A binder at this site must cover a patch of nonpolar side chains while accommodating the amides and charged groups that sit among them. The target is a phosphoribosylanthranilate isomerase from the Parcubacteria group, and the site comprises its C-terminal helix and tail, together with a neighbouring helix end and loop. The starting design is an 85-residue minibinder that lays two helices across this surface. All structures and outcomes described here are computed rather than measured, and real binding may differ.

Target sequence: MDNFLSKILEAIKKLGIKPIIYGSFGVVNYLGNFKKFEDIDILIDDEFVNKRWEEFKKLLEGSNFNLVDENEHEFELDNKKVGFASKNILIRDKIINDYSELIQYKNTNALTLKPEDFLVAYKFSIKDGYRINTREKKDKDIINMLEAYLVR

Starting binder sequence: QSESRREFRELLRLVIEFFRTGDYDEDNLTPEEQEEFKGHYQNFVSFIEAYRASKDDDDALLKKYVKSKEFRDFKRFLTRVLSRQ

Here is the predicted structure of the unmutated complex.
Amino acid sequence: MDNFLSKILEAIKKLGIKPIIYGSFGVVNYLGNFKKFEDIDILIDDEFVNKRWEEFKKLLEGSNFNLVDENEHEFELDNKKVGFASKNILIRDKIINDYSELIQYKNTNALTLKPEDFLVAYKFSIKDGYRINTREKKDKDIINMLEAYLVR
Amino acid sequence: QSESRREFRELLRLVIEFFRTGDYDEDNLTPEEQEEFKGHYQNFVSFIEAYRASKDDDDALLKKYVKSKEFRDFKRFLTRVLSRQ
């Protein structure tokens, strides 16, 4: 999974932006490989999933990523999936107050959330309704483990 | 205080390891062990919820939990099931 992330970051490197590692792969930073992760979720500047989407799409396709869902901005490479969304959701959903709260993801140019902010994000996601039972159980395990992590 | 947190971190490490090695893998646990885990995990989650709800002094709750039968039994259970893999 880290090799897959490296391919993603290399593919978008020339845009000069700092992508944000989000979702269940992001919590690996705190919980280790506590769950198997099939997908990577990345937040990027809003323009790349809106007015500059065609430029972004061409950039990923030029690095051999295959678009598998245009509405969800999902690509596939080597049977692994990455989805892109606007980083605006972090402020909109009150997950963070300011982008300066983001921290560096390992030794990369990417950013990620603090554990307390991941907890807010997962609790918000679970209250979104219309969750399938299997997804909800995994999200509850992540919430429980983040809450335990914050006790330490 | 640091002793109670050290004891809790050890249990947390075991729980994370258990989830990493396939907590949902029926080949590794008997049905009886799966039910035992559910009970232990519920006690663990109940503690976490109580700790997070206690807004003033959480150290007393943590000290009580790490000295509890529930904590000891969960740690023994996880140590046992993880050691045979």

Each trial makes one or two swaps in the parent, the best binder so far, and is judged against it.

The first trial is F19M, in the binder's first helix, where phenylalanine rests against target F34, D141 and M145. Per the model, binding moves upward, and this variant becomes the parent. Methionine keeps target F34 and M145 but leaves D141, while binder R5 gains contact with target R152 and binder I16 and Y24 lose some contacts. A flexible side chain may fit this nonpolar patch more easily than a rigid ring.

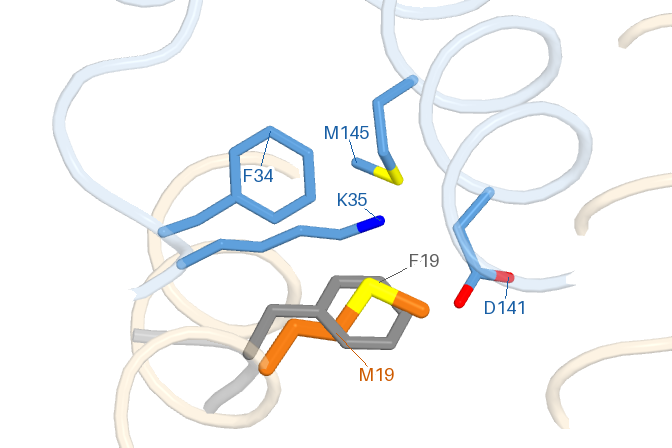
Binder swap F19M, with the old side chain in gray, the new one in orange and target F34, K35, D141 and M145 in blue. Throughout, dashed lines are the polar contacts of just the one model drawn; the text goes by what most predictions agree on, which may be fewer bonds.

The second trial pairs R9W with I16F in the first helix. The arginine only grazes target R152, and the isoleucine lies against target L31 and M145. The takeaway is that predicted binding deteriorates, so the parent stands. Both new rings reach target Y149 while keeping the old partners, and binder Y41 gains target M145. These added contacts do not explain the loss, and neither swap can be blamed alone.

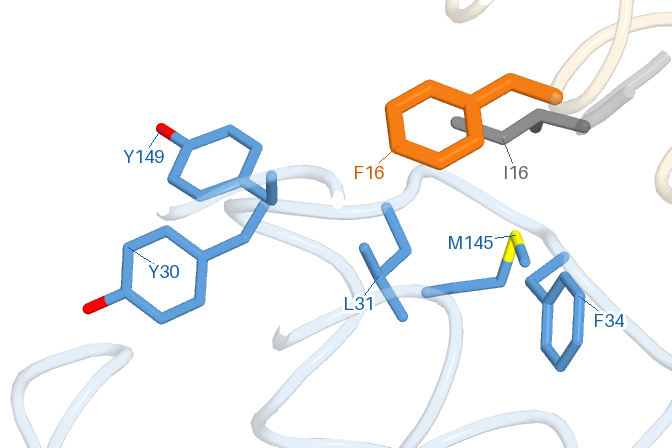
Binder swap I16F beside target Y30, L31, F34, M145 and Y149.

The third trial, Y41T, replaces a second-helix tyrosine that both touches target N144 and hydrogen-bonds to it. For this variant, the computed affinity declines steeply, and the swap is dropped. The binder can no longer be placed reliably, so its new contacts are unknown. Threonine keeps a hydroxyl, but is probably too short to present it where tyrosine does.

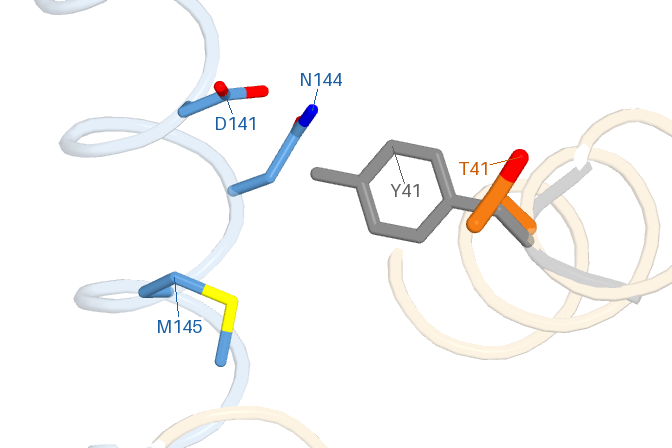
Binder swap Y41T, laid onto the parent's pose, with target D141, N144 and M145.

The fourth trial makes R9Y alone, at the first-helix arginine that brushes target R152. Predicted affinity is compromised, and the arginine stays. Tyrosine makes fuller contact with target R152, so the contacts again offer no explanation. Both variants with a ring here fare worse, which suggests that this peripheral position may suit a flexible, well-hydrated side chain.

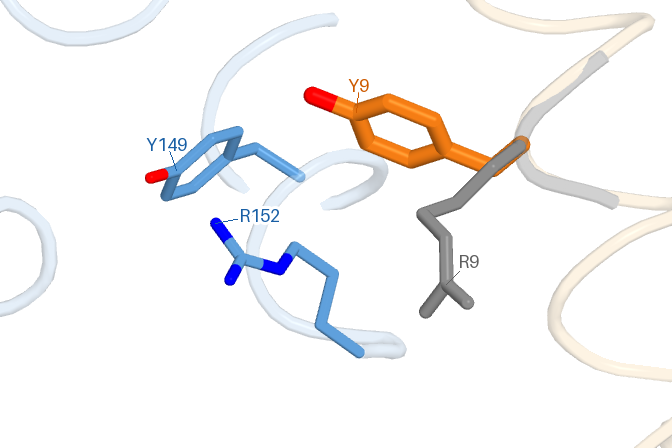
Binder swap R9Y beside target Y149 and R152.

The fifth trial, Y41F, removes just the hydroxyl from the tyrosine that bonds to target N144. Modelled binding moves far downward, leaving the parent in place. No dependable arrangement of the complex emerges. Because the ring is preserved, the result points to the hydroxyl, which probably helps fix the binder's position through a directional hydrogen bond to the target's amide.

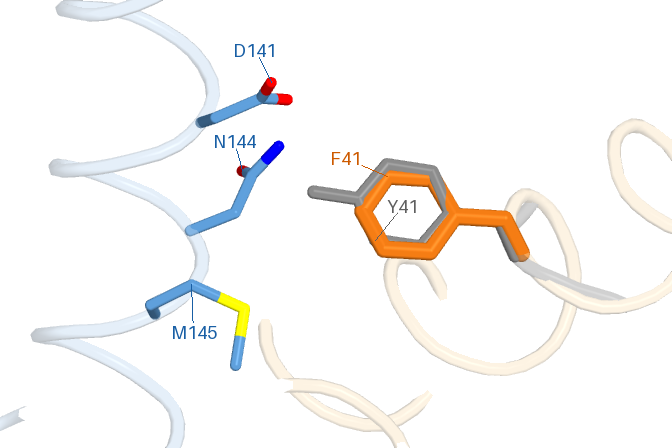
Binder swap Y41F, laid onto the parent's pose, with target D141, N144 and M145.

The sixth trial combines Y41I and R52N in the second helix. The tyrosine engages target N144, while the arginine forms a salt bridge with target E147 and lies near the like charge of target K123. The upshot is that predicted binding deteriorates severely, and both swaps are discarded. The binder's placement becomes uncertain. Isoleucine cannot supply the hydrogen bond, nor asparagine the salt bridge, but losing the tyrosine is already so costly that the effect of R52N cannot be read.

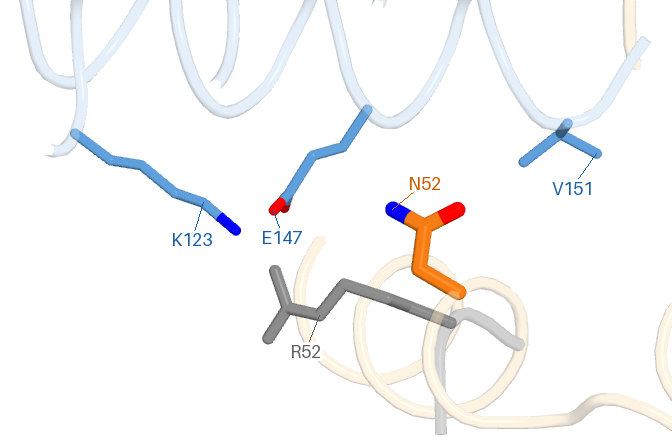
Binder swap R52N, laid onto the parent's pose, with target K123, E147 and V151.

The seventh trial, V45I, adds a carbon to a second-helix side chain that sits against target N144. The variant's expected affinity declines, and valine is retained. Isoleucine still meets target N144, and binder Y41 now touches target M145. The extra bulk might disturb that tyrosine, one helical turn away, though the contacts establish no cause.

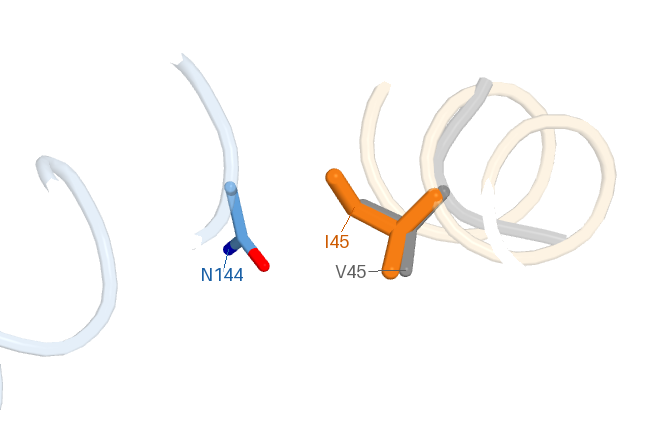
Binder swap V45I beside target N144.

The eighth trial is I48R, at a second-helix isoleucine lying over target E147 and A148. Computed affinity is badly compromised, and the parent is unchanged. The model finds no trustworthy placement for the variant. Although arginine could in principle pair with the glutamate, a long, charged side chain is probably a poor cover for the alanine's methyl group.

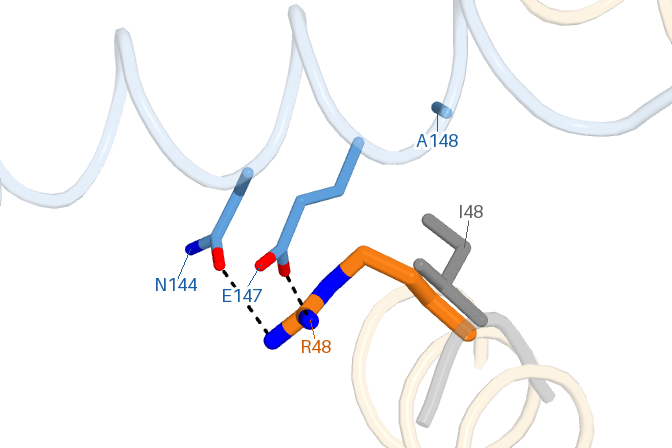
Binder swap I48R beside target N144, E147 and A148.

The ninth trial, F8L, changes a first-helix ring that covers target A148 and V151. According to the model, binding moves sharply downward, so phenylalanine remains. The resulting complex is too uncertain for contacts to be assigned. Leucine is also nonpolar, which suggests that hydrophobicity alone is insufficient and that the ring's reach or flat shape matters.

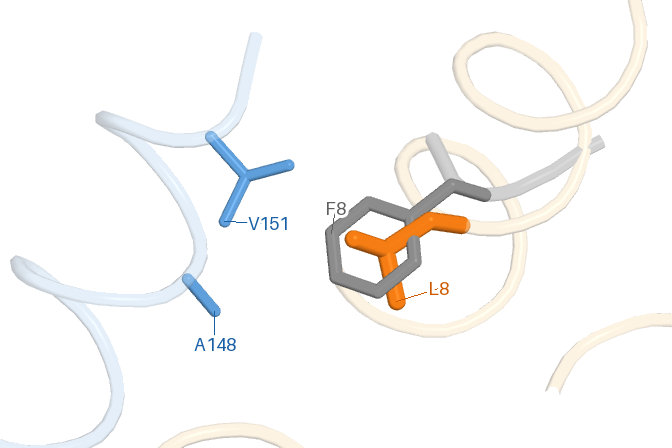
Binder swap F8L beside target A148 and V151.

The tenth trial, V15L, enlarges a first-helix residue that touches target M145. The takeaway is that predicted binding holds steady, and the swap is not carried forward. Leucine meets the same methionine, while binder Y24 regains a hydrogen bond to target D141 and binder R5 loses its packing against target R152. The position appears to accept either aliphatic side chain.

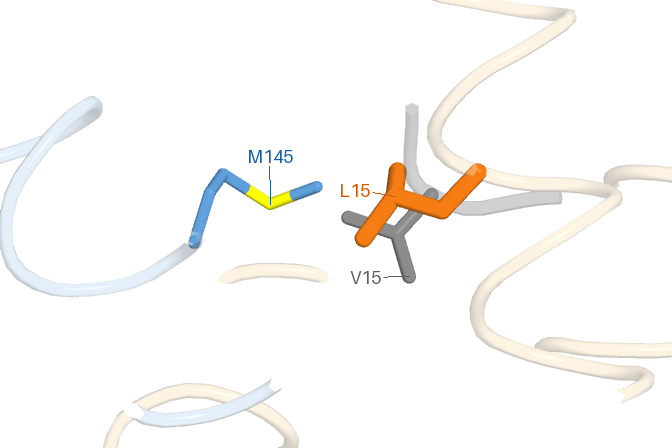
Binder swap V15L beside target M145.

The eleventh trial joins I16S in the first helix to Y41F in the second. The isoleucine contacts target L31 and M145, and the tyrosine bonds to target N144. For this variant, modelled affinity declines greatly, and neither swap is kept. The binder has no well-defined position on the target. Serine presumably gives up nonpolar contact, but Y41F alone causes a large loss, so the cost of I16S is unresolved.

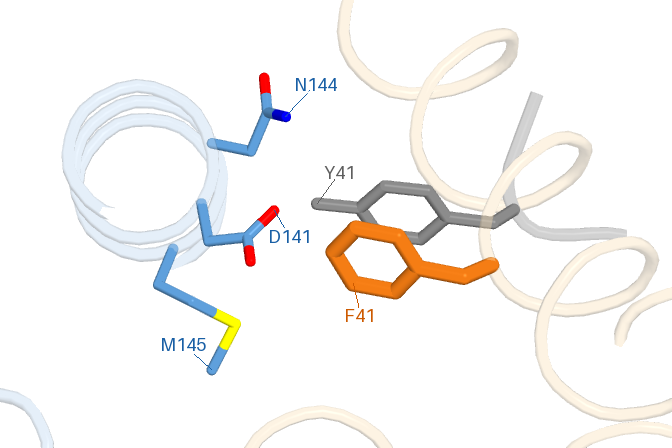
Binder swap Y41F beside target D141, N144 and M145.

The twelfth trial, R20G, removes a side chain near the end of the first helix that leans on target N33. Predicted affinity is improved, and the new parent carries both F19M and R20G. Glycine only skims target N33 and K36, and binder Y41 gains contact with target M145. These contacts say little about the gain, although shedding a bulky side chain may let the helix sit more comfortably against the target's loop.

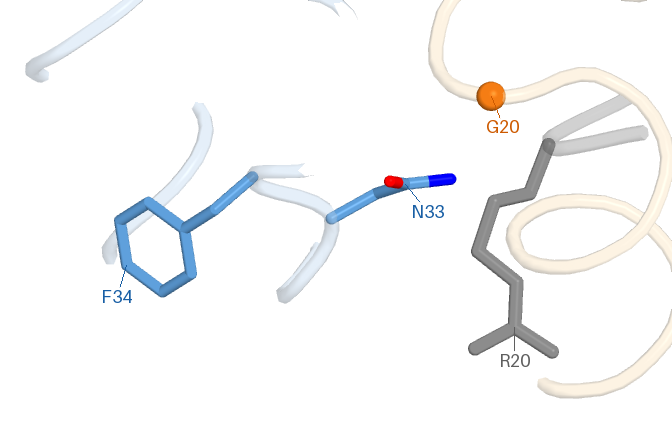
Binder swap R20G beside target N33 and F34.

The thirteenth trial is F44P, within the second helix, where phenylalanine rests on target A148. Per the model, binding falls far below that of the parent, which is retained. The variant cannot be positioned with confidence. Proline both removes the ring and lacks the backbone NH used in helical hydrogen bonding, so lost packing and a distorted helix are each plausible causes.

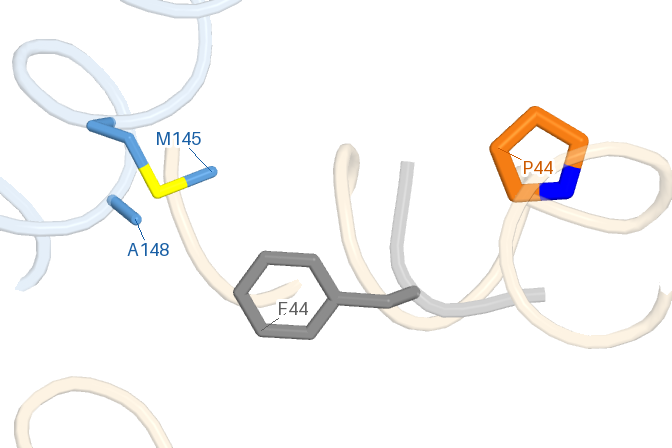
Binder swap F44P, laid onto the parent's pose, with target M145 and A148.

The fourteenth trial combines G22Y and I48V. The glycine, at the end of the first helix, has no consistent contact with the target, while the second-helix isoleucine covers target E147 and A148. The upshot is that computed binding improves, and both swaps enter the parent. The new tyrosine likewise finds no steady partner, whereas valine keeps the old contacts and adds target V151. Binder I16 regains target F34, binder Y41 leaves target M145, and binder R52 settles against target L150, away from the like charge of target K123. The smaller valine may allow better seating, but tyrosine could also stabilize the helix end, so the credit belongs to the pair.

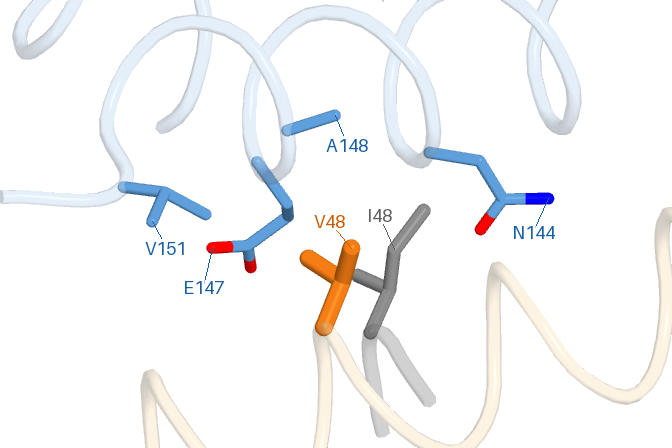
Binder swap I48V beside target N144, E147, A148 and V151.

The fifteenth trial is G20F, at the first-helix glycine whose backbone now hydrogen-bonds to the backbone of target F34. The variant's predicted affinity declines, and glycine is kept. The new ring lies against target F34, but the backbone bond disappears and binder M19 loses contact with that residue, while binder Y41 picks up target M145. Together with the arginine result, this suggests that bulk here hinders a close fit to the loop.

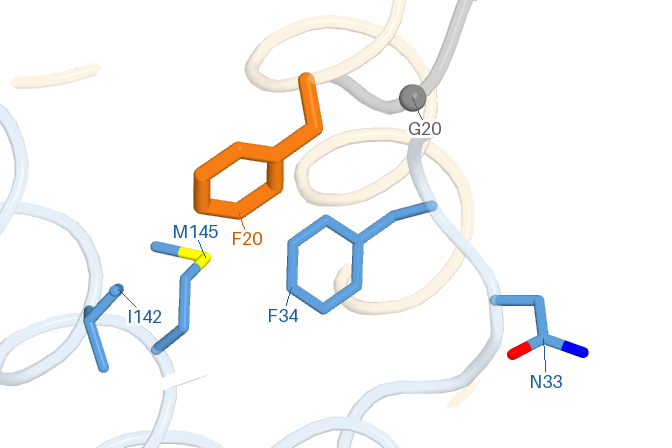
Binder swap G20F beside target N33, F34, I142 and M145.

The sixteenth trial makes F8N and V45N, one in each helix. The phenylalanine covers target A148 and V151, and the valine touches target N144. Expected affinity is compromised, so the parent stands. Binder N8 hardly reaches target V151, although binder N45 still meets target N144. Binder V15 also loses target M145, and binder M19 loses target F34. Looser packing along the first helix is a likely cause, but the swaps are not separated, and the contacts do not explain why the loss is milder than with F8L in an earlier parent.

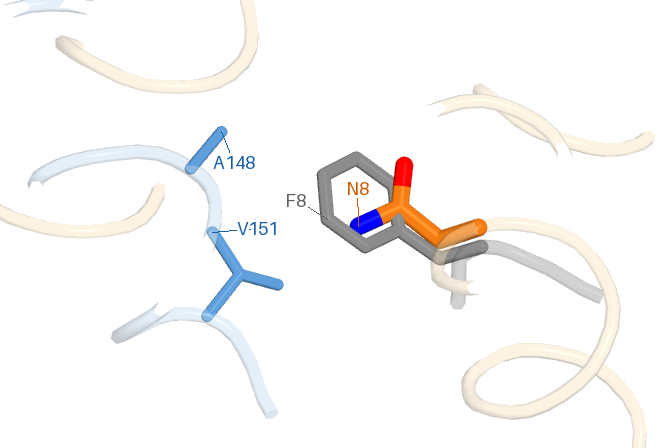
Binder swap F8N beside target A148 and V151.

The seventeenth trial, L12F, changes a first-helix leucine that lies against target M145 and A148. Modelled binding moves neither up nor down, and leucine stays. Phenylalanine keeps both partners and extends to target Y149 and R152. Binder F8 and R9 also gain target R152, and the hydrogen bond from binder R5 shifts from the backbone of target R152 to that of V151. There seems to be room for a ring, but no net benefit from it.

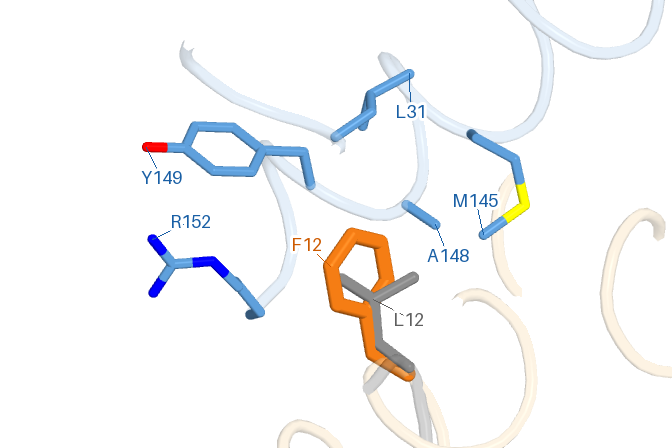
Binder swap L12F beside target L31, M145, A148, Y149 and R152.

The best design overall comes from the fourteenth trial and carries F19M, R20G, G22Y and I48V. It is predicted to bind far better than the starting design, and its interface is modelled with confidence.

Final binder sequence: QSESRREFRELLRLVIEFMGTYDYDEDNLTPEEQEEFKGHYQNFVSFVEAYRASKDDDDALLKKYVKSKEFRDFKRFLTRVLSRQ

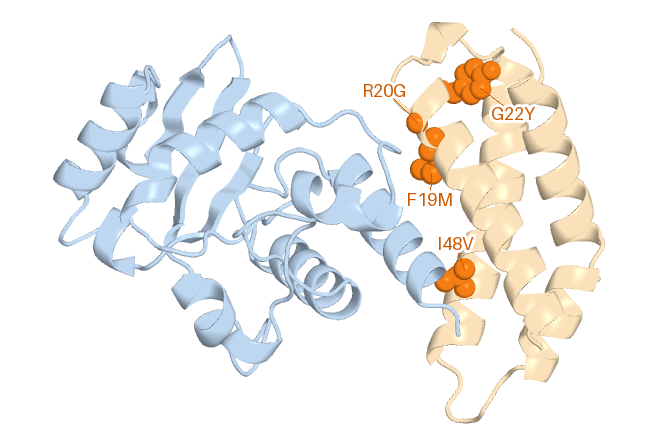
The whole final complex, with the target in pale blue, the binder in pale orange and the side chains that differ from the start as orange spheres.

The predictions favor a binder that surrounds target A148 and V151 with well-fitted nonpolar groups: aromatic rings at binder positions 8 and 44, leucine or phenylalanine at 12, and a compact aliphatic residue at 48, where valine succeeds in company with G22Y. Beside this patch they strongly favor tyrosine at binder position 41, whose hydroxyl bonds to target D141 and N144 in the final model, and they prefer valine to isoleucine at 45. Toward target L31, F34 and M145, the favored binder has valine or leucine at 15, isoleucine at 16, methionine at 19, and glycine at 20, where the two backbones meet. At the rim, binder R5 bonds to the backbone of target R152, binder Y51 covers target V151, and binder R52 pairs with target E147, though none of these is tested in isolation.

The predictions weigh most heavily against losing the tyrosine hydroxyl at binder position 41, or placing leucine at 8, arginine at 48 or proline at 44. They also disfavor aromatic bulk at 9 and 20. Larger side chains often add contacts here without improving predicted binding, so the modelled preference is for a close fit that preserves the hydrogen bond to target N144.